# Fitting antibody loops to yeast FPR2

This site on FPR2, a peptidyl-prolyl cis-trans isomerase from Saccharomyces cerevisiae, mixes aromatic and aliphatic side chains with charges and exposed backbone. A binder must cover the greasy surface without leaving polar groups cut off from both water and hydrogen-bond partners.

Target sequence: GSLSDLEIGIIKRIPVEDCLIKAMPGDKVKVHYTGSLLESGTVFDSSYSRGSPIAFELGVGRVIKGWDQGVAGMCVGEKRKLQIPSSLAYGERGVPGVIPPSADLVFDVELVDVKSAA

Starting antibody Fv: VH: EVQLLESGGGLVQPGGSLRLSCAASGFTFSTSYMSWVRQAPGKGLEWVSSIFPFLGLIYYADSVKGRFTISRDNSKNTLYLQMNSLRAEDTAVYYCARSYLDSSGITVPFGVWGQGTTVTVSS VL: QAVLTQPASLSASPGASASLTCTLRSGFSVGSYYIYWYQQKPGSPPQYLLRYKSDSNKQQGSGVPSRFSGSKDASANAGILLISGLQSEDEADYYCMILEDDVYVFGGGTKLTVL

A model of the two together, with the target as the first chain:
């Protein structure tokens, strides 16, 4: 891949006055997403196909590094486009048969909910 | 044709360990959401663990957290369940299950099941 | 309190209909979930039957006869599996299931006897 850094685009912005809760490291977050290969545009995964967002603890390596960095600071309801270099995703190994070695990825993400760290 | 074949079950003492395997064929394993579901003798179904094909996400039932480890080897089309610190209540038939997308693009959880492998934990 | 409650057993005559309920605990609204149904015959693994969220958002499993259908009773906070024209091969255990935050929760199952 050709990306050197994580690139974050805002697809749907939440006005400051409506951003009551932001996702912070340590929070449990619920996220909808669609993931694709940057080069080809091929979709390899989507939470929308399951009808349910995924839930995980942010900032602790439960997900690929590009997500831990790219979801942090999102307002509930916000949508972002994350362009993730392979070094923050699956690296030179990739995912055999699906994600090529050194592939850069694109994730469209929506922050559905945040629960503060307990 | 889609096939899931579990192995590795057996009789083990409390506190012991077992590793279950599930050999998969007839579908693209590397993109599949895979799960273990168990059923104690005469009882209902209990979800144990699921592993996502991407993002590194793995989920466990509270009853097995810290004792069981799910993993996958995409090069061998094989799902694993490492079971440590086994207890009598872990006695069950363990099923490997695959989730797939239906024609509408919606996921069918546990849409394909293996025949199961029996784990008996007794002294 | 179990998240999903199913009656332990139900009996019905051949040719009749059976209505199997799957009640969600307070705090869970049946309208918000796909209700998934599985059939398990003695000595066999479970098999997926169908899912139901609404009449416009439902799906029948491959090879599952049309006499199996899903619905919901909002006033009872329950999913329903209806089996019409009961046949002897419908004698089985039936499980409902929901997905909540990537946690899969099964009901306790209903043993259907066809007498």
């Amino acid at each position: 891949g050709s990306l050197s850094d994580l690139e974050i685009g805002i697809i749907k912005r939440i006005p400051v006055e409506d951003c009551l809760i932001k996702a912070m490291p340590g929070d449990k977050v619920k996220v909808h997403y669609t993931g694709s290969l940057l080069e080809s545009g091929t979709v390899f995964d989507s939470s929308y196909s399951r009808g349910s967002p995924i839930a995980f603890e942010l900032g602790v390596g439960r997900v690929i590094k590009g997500w831990d960095q790219g979801v942090a600071g999102m307002c509930v309801g916000e949508k972002r486009k994350l362009q993730i270099p392979s070094s923050l995703a699956y690296g030179e190994r990739g995912v055999p048969g699906v994600i090529p070695p050194s592939a850069d990825l694109v994730f469209d993400v929506e922050l559905v909910d945040v629960k503060s760290a307990a | 044709e889609v096939q899931l074949l579990e192995s590795g079950g057996g009789l083990v003492q409390p506190g012991g360990s077992l590793r279950l395997s599930c050999a998969a064929s007839g579908f693209t394993f590397s993109t599949s959401y895979m799960s273990w579901v168990r059923q104690a003798p005469g009882k209902g179904l209990e979800w144990v663990s699921s592993i996502f094909p991407f993002l590194g996400l793995i989920y466990y039932a509270d009853s097995v957290k810290g004792r069981f480890t799910i993993s996958r080897d995409n090069s061998k089309n094989t799902l694993y369940l490492q079971m440590n610190s086994l207890r009598a209540e872990d006695t069950a038939v363990y099923y490997c299950a695959r989730s797939y997308l239906d024609s509408s693009g919606i996921t069918v959880p546990f849409g394909v099941w293996g025949q199961g492998t029996t784990v008996t934990v007794s002294s | 309190q179990a998240v999903l409650t199913q009656p332990a057993s139900l009996s019905a005559s051949p040719g009749a209909s059976a209505s199997l309920t799957c009640t969600l605990r307070s705090g869970f609204s049946v309208g918000s979930y796909y209700i998934y149904w599985y059939q398990q015959k003695p000595g066999s693994p479970p098999q997926y039957l169908l899912r139901y969220k609404s009449d416009s958002n439902k799906q029948q499993g491959s090879g599952v006869p049309s006499r199996f259908s899903g619905s919901k009773d909002a006033s009872a906070n329950a999913g329903i599996l209806l089996i019409s024209g009961l046949q002897s091969e419908d004698e089985a255990d039936y499980y409902c299931m929901i997905l909540e935050d990537d946690v899969y929760v099964f009901g306790g199952g209903t043993k259907l006897t066809v007498l």

All structures and binding effects here were computed, not measured. The prefixes H: and L: mark the antibody's heavy and light chains, each numbered sequentially, and unprefixed residues belong to the target. Each round applied swaps to the best design so far, the incumbent.

## CDR-H2 and its neighbours

Round 1 tried H:p.Thr31Val + H:p.Phe52Lys + H:p.Ile106Arg, which was predicted to make a far poorer binder. H:Phe52 had rested against Arg50 and Ile54, and H:Thr31 against Val98, while H:Ile106 grazed Tyr48 and Ser49. The variant could not be placed reliably, so its contacts were unknown. A lysine beside Arg50 may have traded packing for charge repulsion.

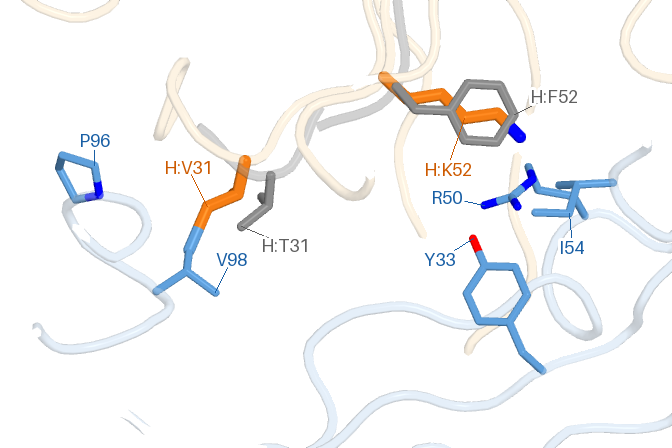
H:p.Phe52Lys + H:p.Thr31Val near Arg50, Ile54 and Val98, with old side chains gray, new ones orange and target residues blue. Dashes in these pictures mark polar contacts in a single prediction; the text goes by what most predictions agree on, which may be fewer bonds.

In round 2, the binder carrying H:p.Tyr33Arg + H:p.Gly56Trp + H:p.Leu57Thr showed a large loss of predicted affinity. H:Tyr33 had hydrogen-bonded to Asp45 and Arg50, H:Gly56 had brushed Arg62, and H:Leu57 had lain against Ile54 and Val63. No dependable structure emerged. Added positive charge, a bulky indole or reduced hydrophobic cover could each have contributed.

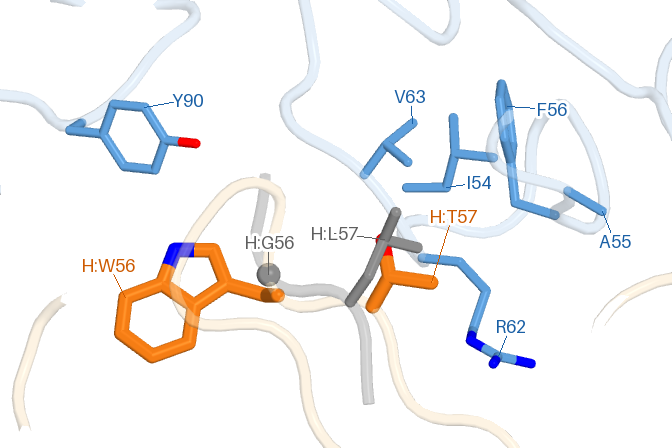
H:p.Leu57Thr + H:p.Gly56Trp near Ile54, Arg62 and Val63.

For round 3's H:p.Phe54Leu variant, modelled binding deteriorated. The phenyl ring had contacted Phe44, Asp45, Val98 and Ile99, whereas the leucine's placement was uncertain. Because leucine is also hydrophobic, this single swap suggested that size or shape mattered in the starting loop.

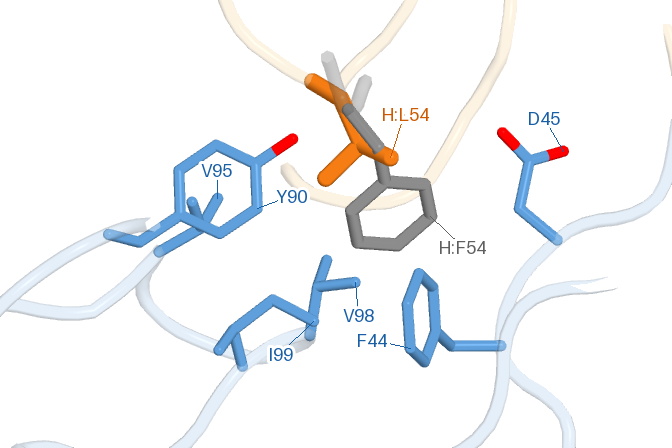
H:p.Phe54Leu among Phe44, Asp45, Val98 and Ile99.

Relative to the incumbent, round 4's H:p.Thr31Val + H:p.Leu55Tyr + H:p.Gly105Ala + L:p.Leu99His was expected to bind worse. H:Leu55 had nestled among Tyr33, Ile64, Trp67 and Phe107, a natural setting for leucine, with its backbone bonded to Tyr90. H:Thr31 had met Val98, L:Leu99 had met Ser52, and H:Gly105 had skimmed Ser49. Without a trustworthy complex, no single swap could be blamed.

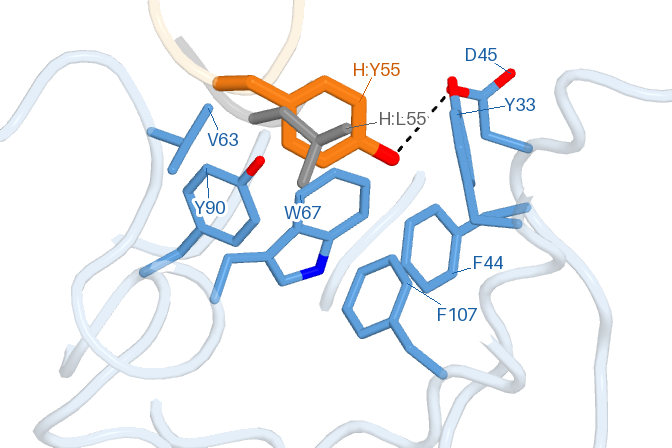
H:p.Leu55Tyr among Tyr33, Trp67, Tyr90 and Phe107.

The calculation for round 5, H:p.Tyr33Glu + H:p.Phe52Asn + H:p.Phe54Tyr + H:p.Gly105Arg, gave weaker binding. Two rings that had leaned on Arg50 became smaller polar groups, the ring beside Phe44 gained a hydroxyl, and the glycine near Ser49 became a long cation. The new geometry was unresolved, but lost packing around Arg50 was a plausible cost.

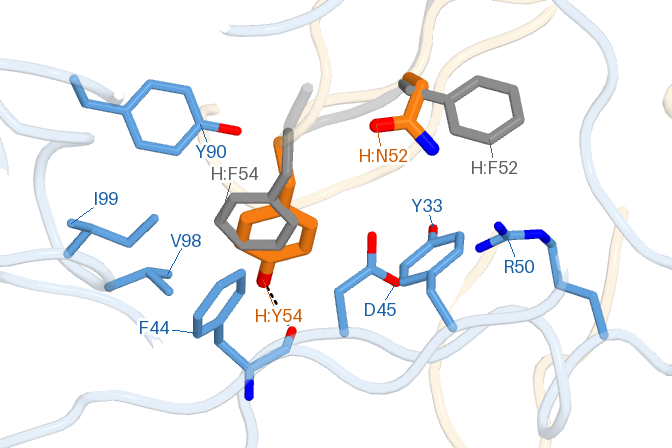
H:p.Phe54Tyr + H:p.Phe52Asn near Phe44, Asp45 and Arg50.

Round 6 introduced H:p.Thr31Met + H:p.Leu55Val + H:p.Leu57Gln + L:p.Asp101Trp, predicted to leave a poorer binder. L:Asp101 had formed a salt bridge with Lys30, which tryptophan cannot make. The swaps also shortened the side chain facing Trp67, made the one facing Val63 polar and lengthened the one facing Val98. The model was too uncertain to separate these effects.

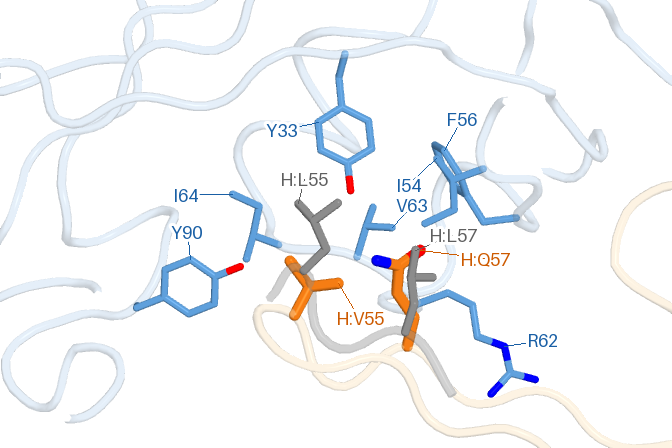
H:p.Leu55Val + H:p.Leu57Gln near Tyr33, Ile54, Val63 and Ile64.

In round 7, H:p.Phe52Asn + H:p.Phe54Tyr + H:p.Ile106Leu + L:p.Asp102Ser showed a probable loss of computed affinity. H:Phe52 and L:Asp102 had both touched Ile54, and the aspartate had also bonded to the Ala55 backbone. Shorter replacements might have fallen short of these partners, though no reliable arrangement confirmed it.

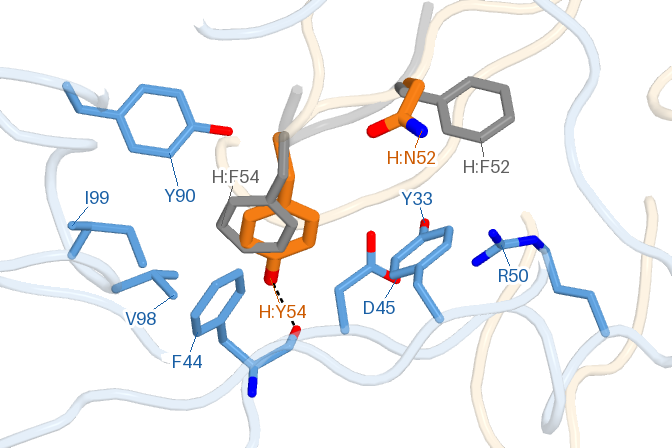
H:p.Phe54Tyr + H:p.Phe52Asn near Arg50, Val98 and Ile99.

With round 8's H:p.Thr31Val + H:p.Tyr33Glu + H:p.Phe52Asn + H:p.Phe54Tyr, predicted binding declined. The original residues had spanned the site from Arg50 to Val98, and their replacements could not be positioned with confidence. Glutamate might have suited Arg50, but it could also have repelled Asp45, the other hydrogen-bond partner of H:Tyr33.

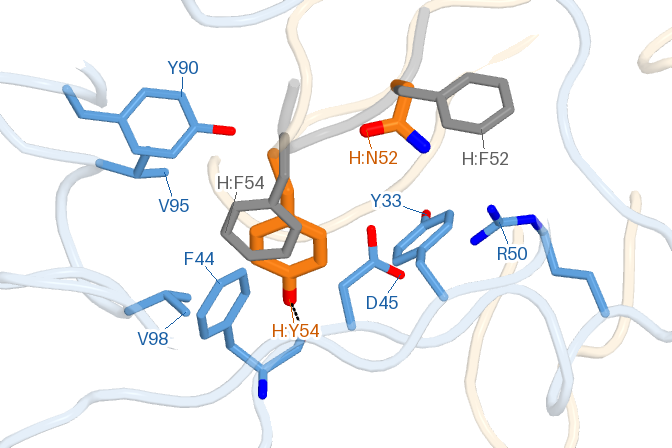
H:p.Phe54Tyr + H:p.Phe52Asn near Asp45, Arg50 and Val95.

Round 9's H:p.Phe52Asn + H:p.Phe54Tyr + H:p.Gly105Arg + L:p.Tyr104Ser was expected to bind worse than the incumbent. L:Tyr104 had no persistent target contact, and the variant's contacts were undetermined. Suspicion fell on the paired phenylalanine swaps shared by rounds 5 to 9, although those rounds isolated neither. The starting design remained the incumbent.

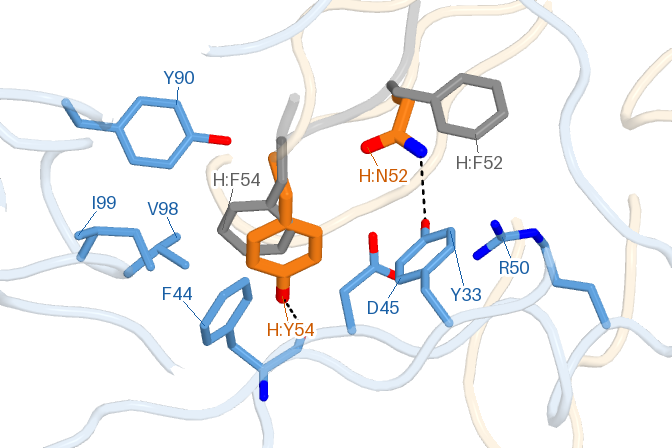
H:p.Phe54Tyr + H:p.Phe52Asn near Tyr33, Phe44 and Arg50.

## CDR-H1 and the CDR-H2 rings

For round 10's H:p.Ser32Thr, the calculation gave slightly tighter binding. Neither residue held a lasting target contact, and elsewhere L:Asp102 lost its packing against Ile54, so the contacts did not explain the gain. This variant became the incumbent.

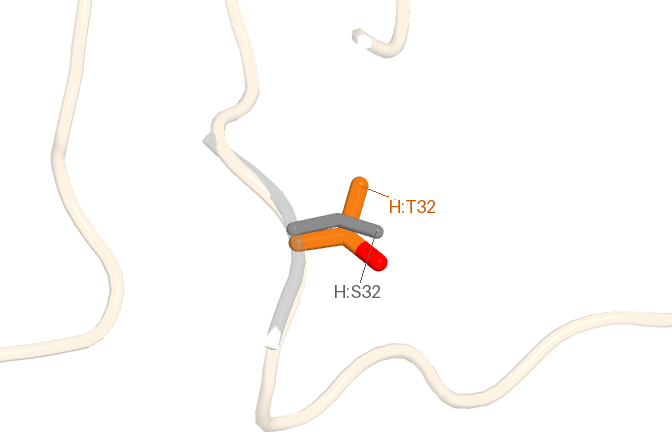
H:p.Ser32Thr, with no target residue near enough to draw.

In round 11, H:p.Phe52Gly was predicted to make a far poorer binder. It deleted the ring resting on Arg50 and left no credible bound structure. Aromatic rings can lie against arginine's flat guanidinium group or its carbon chain, and the result suggested that this position needed some packing surface.

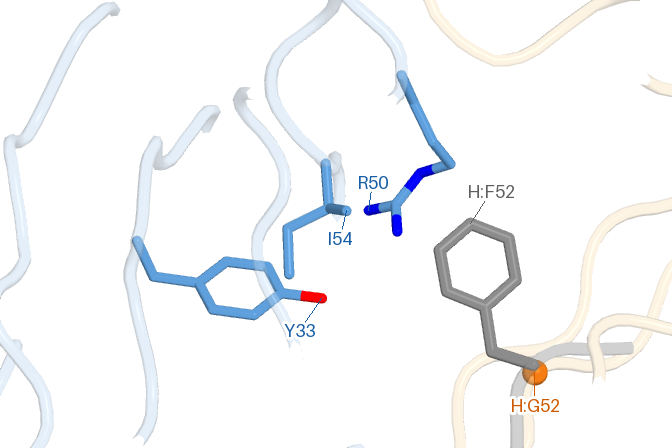
H:p.Phe52Gly beside Tyr33, Arg50 and Ile54.

In round 12, the binder carrying H:p.Phe54Gly showed a large drop in modelled affinity. The ring had touched Phe44, Asp45, Val95, Val98 and Ile99, and the glycine variant had no dependable placement. With the surrounding residues unchanged, apparently nothing compensated for the missing ring.

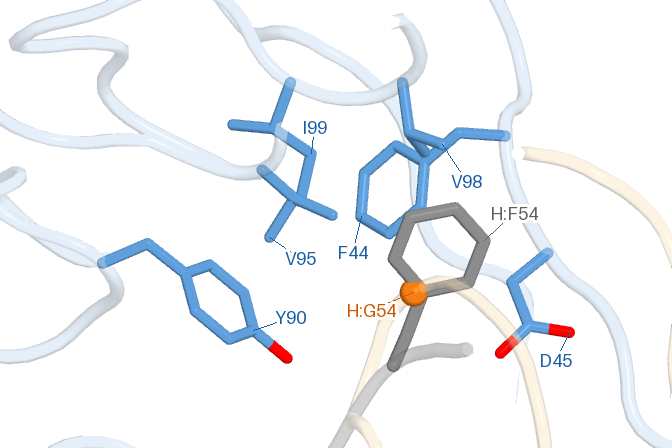
H:p.Phe54Gly among Phe44, Val95, Val98 and Ile99.

## The surface around Ser49 and Arg50

For round 13's H:p.Pro53Val + H:p.Thr107Tyr + L:p.Tyr34Phe, predicted binding improved. H:Thr107 had hydrogen-bonded to Ser49 and leaned on Arg50; tyrosine gave up those bonds and packed against both residues. L:Phe34 kept the Gly51 contact and added Arg50, while H:Val53 lightly touched Val95 and Val98, where proline had made no steady contact.

Elsewhere, the H:Phe54 backbone bonded to Tyr90, H:Leu57 reached Arg62 and H:Leu101 reached Asp45, while H:Thr31 left Val98 and H:Leu55 left Ile64. Aromatic cover around Arg50 may have helped, but credit belonged to the whole set, which was carried forward.

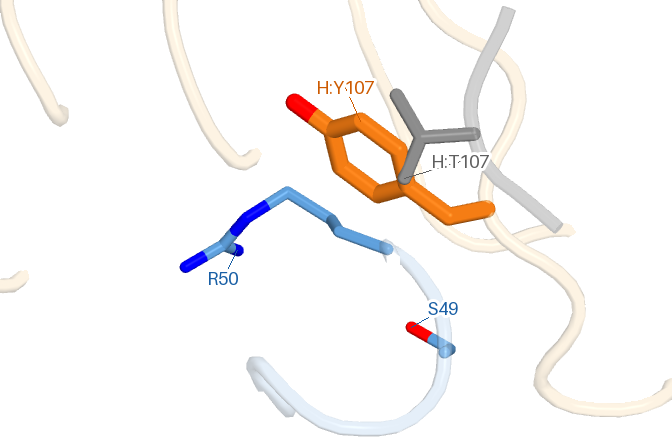
H:p.Thr107Tyr beside Ser49 and Arg50.

Against this incumbent, round 14's H:p.Phe52Arg + H:p.Tyr107Thr + L:p.Lys53Tyr was expected to bind far worse. Two rings contacting Arg50 disappeared, while L:Lys53 had no stable contact to lose. The complex was unresolved. Since earlier incumbents had accommodated H:Thr107, the likelier culprit was arginine near Arg50, echoing the lysine of round 1.

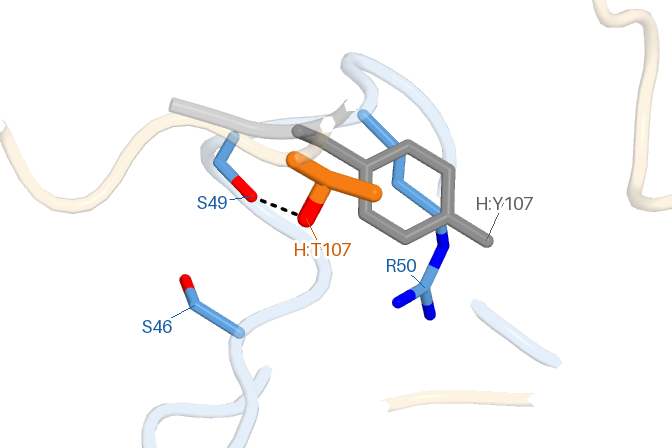
H:p.Tyr107Thr beside Ser46, Ser49 and Arg50.

## The aromatic pocket and Tyr90

Round 15 tested H:p.Leu55Tyr, and computed binding was essentially unaltered. Leucine had contacted Tyr33 and Trp67; tyrosine contacted Tyr33, Ile54 and Phe107 and hydrogen-bonded to Asp45. H:Ser30 gained a bond to the Phe44 backbone, the L:Asp101 backbone bonded to Ser52, and H:Phe54 reached Val95, while L:Asp102 left Ile54. Lost packing and the cost of burying a hydroxyl may have offset the additions. The incumbent kept its leucine.

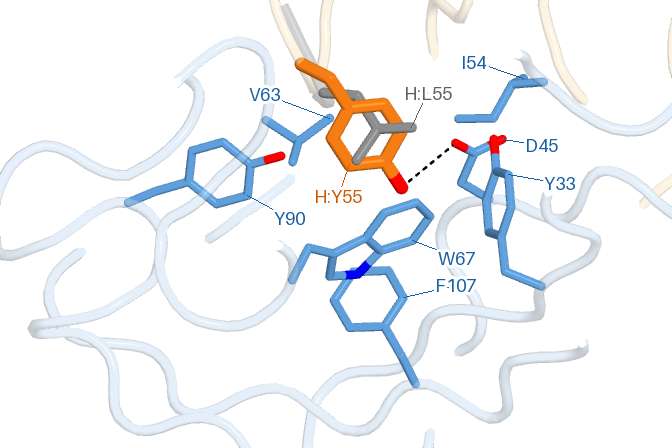
H:p.Leu55Tyr among Tyr33, Asp45, Trp67 and Phe107.

Round 16 combined H:p.Ser30Thr + H:p.Tyr33Val + H:p.Phe52Ile + H:p.Phe54Gly, predicted to make a far better binder. H:Gly54 surrendered the ring's packing against Phe44, Tyr90, Ile99 and Phe107 but kept its backbone bond to Tyr90. H:Gly56 gained a backbone bond to that same tyrosine, and H:Asn74 settled against Pro96. Where H:Phe52 had pressed on Arg50 and Ile54, isoleucine only brushed them, along with Tyr33 and Asp45. H:Thr30 newly grazed Gly97, and H:Val33 lost what had become a marginal contact with Arg50.

The same glycine swap had been very costly alone in round 12, so its effect evidently depended on its surroundings. Perhaps smaller neighbours, together with the earlier removal of H:Pro53, let the loop seat its backbone against Tyr90. All four swaps entered the incumbent, with their individual contributions unknown.

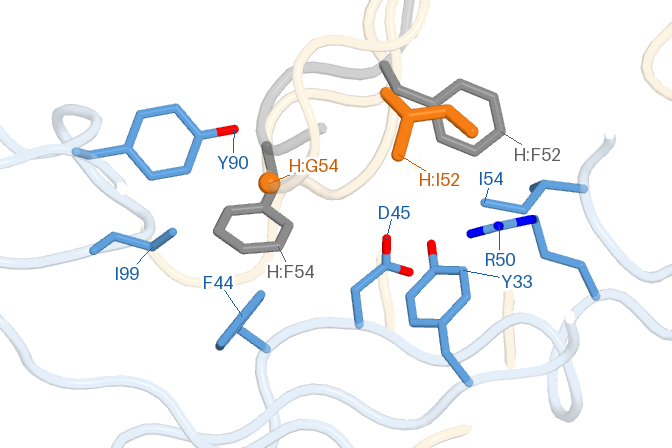
H:p.Phe54Gly + H:p.Phe52Ile near Phe44, Arg50, Ile54 and Tyr90.

In round 17, H:p.Gly54Tyr + H:p.Tyr107Phe + L:p.Phe34Lys showed little change in predicted affinity. H:Tyr54 packed against Phe44, Ile99 and Leu105 and bonded to the Val98 backbone, but it and H:Leu55 no longer bonded to Tyr90. H:Phe107 still covered Ser49 and Arg50, while L:Lys34 exchanged packing for a bond to the Ser49 backbone. H:Phe27 reached Val98, H:Phe29 reached Ile99, H:Val53 moved from Val98 to Ile99, and H:Asn74 left Pro96. Gains and losses seemingly cancelled, and the incumbent stayed.

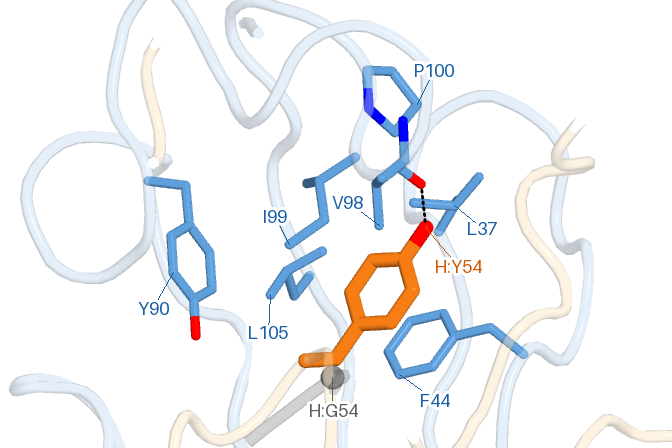
H:p.Gly54Tyr among Phe44, Tyr90, Val98, Ile99 and Leu105.

## The whole interface

The best design came from round 16 and was predicted to bind far better than the start. It carried H:p.Ser30Thr + H:p.Ser32Thr + H:p.Tyr33Val + H:p.Phe52Ile + H:p.Pro53Val + H:p.Phe54Gly + H:p.Thr107Tyr + L:p.Tyr34Phe.

Final sequence: VH: EVQLLESGGGLVQPGGSLRLSCAASGFTFTTTVMSWVRQAPGKGLEWVSSIIVGLGLIYYADSVKGRFTISRDNSKNTLYLQMNSLRAEDTAVYYCARSYLDSSGIYVPFGVWGQGTTVTVSS VL: QAVLTQPASLSASPGASASLTCTLRSGFSVGSYFIYWYQQKPGSPPQYLLRYKSDSNKQQGSGVPSRFSGSKDASANAGILLISGLQSEDEADYYCMILEDDVYVFGGGTKLTVL

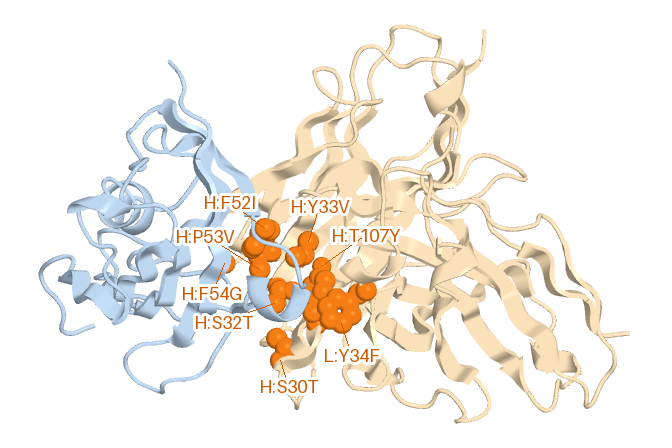
The final complex, with the target pale blue, the binder pale orange and side chains differing from the start as orange spheres.

The predictions favored an interface centred on CDR-H2. This meant leucine, or equally tyrosine, at H:55 in the aromatic pocket, a hydrophobic H:Leu57 against Ile54, Phe56 and Val63, and backbone from H:54 to H:56 bonded to Tyr90. Nonpolar side chains suited H:52. Rings at H:107 and L:34 suited the Arg50 surface, although lysine at L:34 was tolerated in combination. The best design also retained the L:Asp101 salt bridge to Lys30 and the bonds from H:Tyr59 and L:Asp102 to the Ala55 backbone.

The predictions disfavored glycine at H:52, as well as combinations that put a cation or asparagine there or a polar residue at H:57. They also disfavored shrinking H:Phe54 alone: glycine fared well there only when its neighbours had changed too.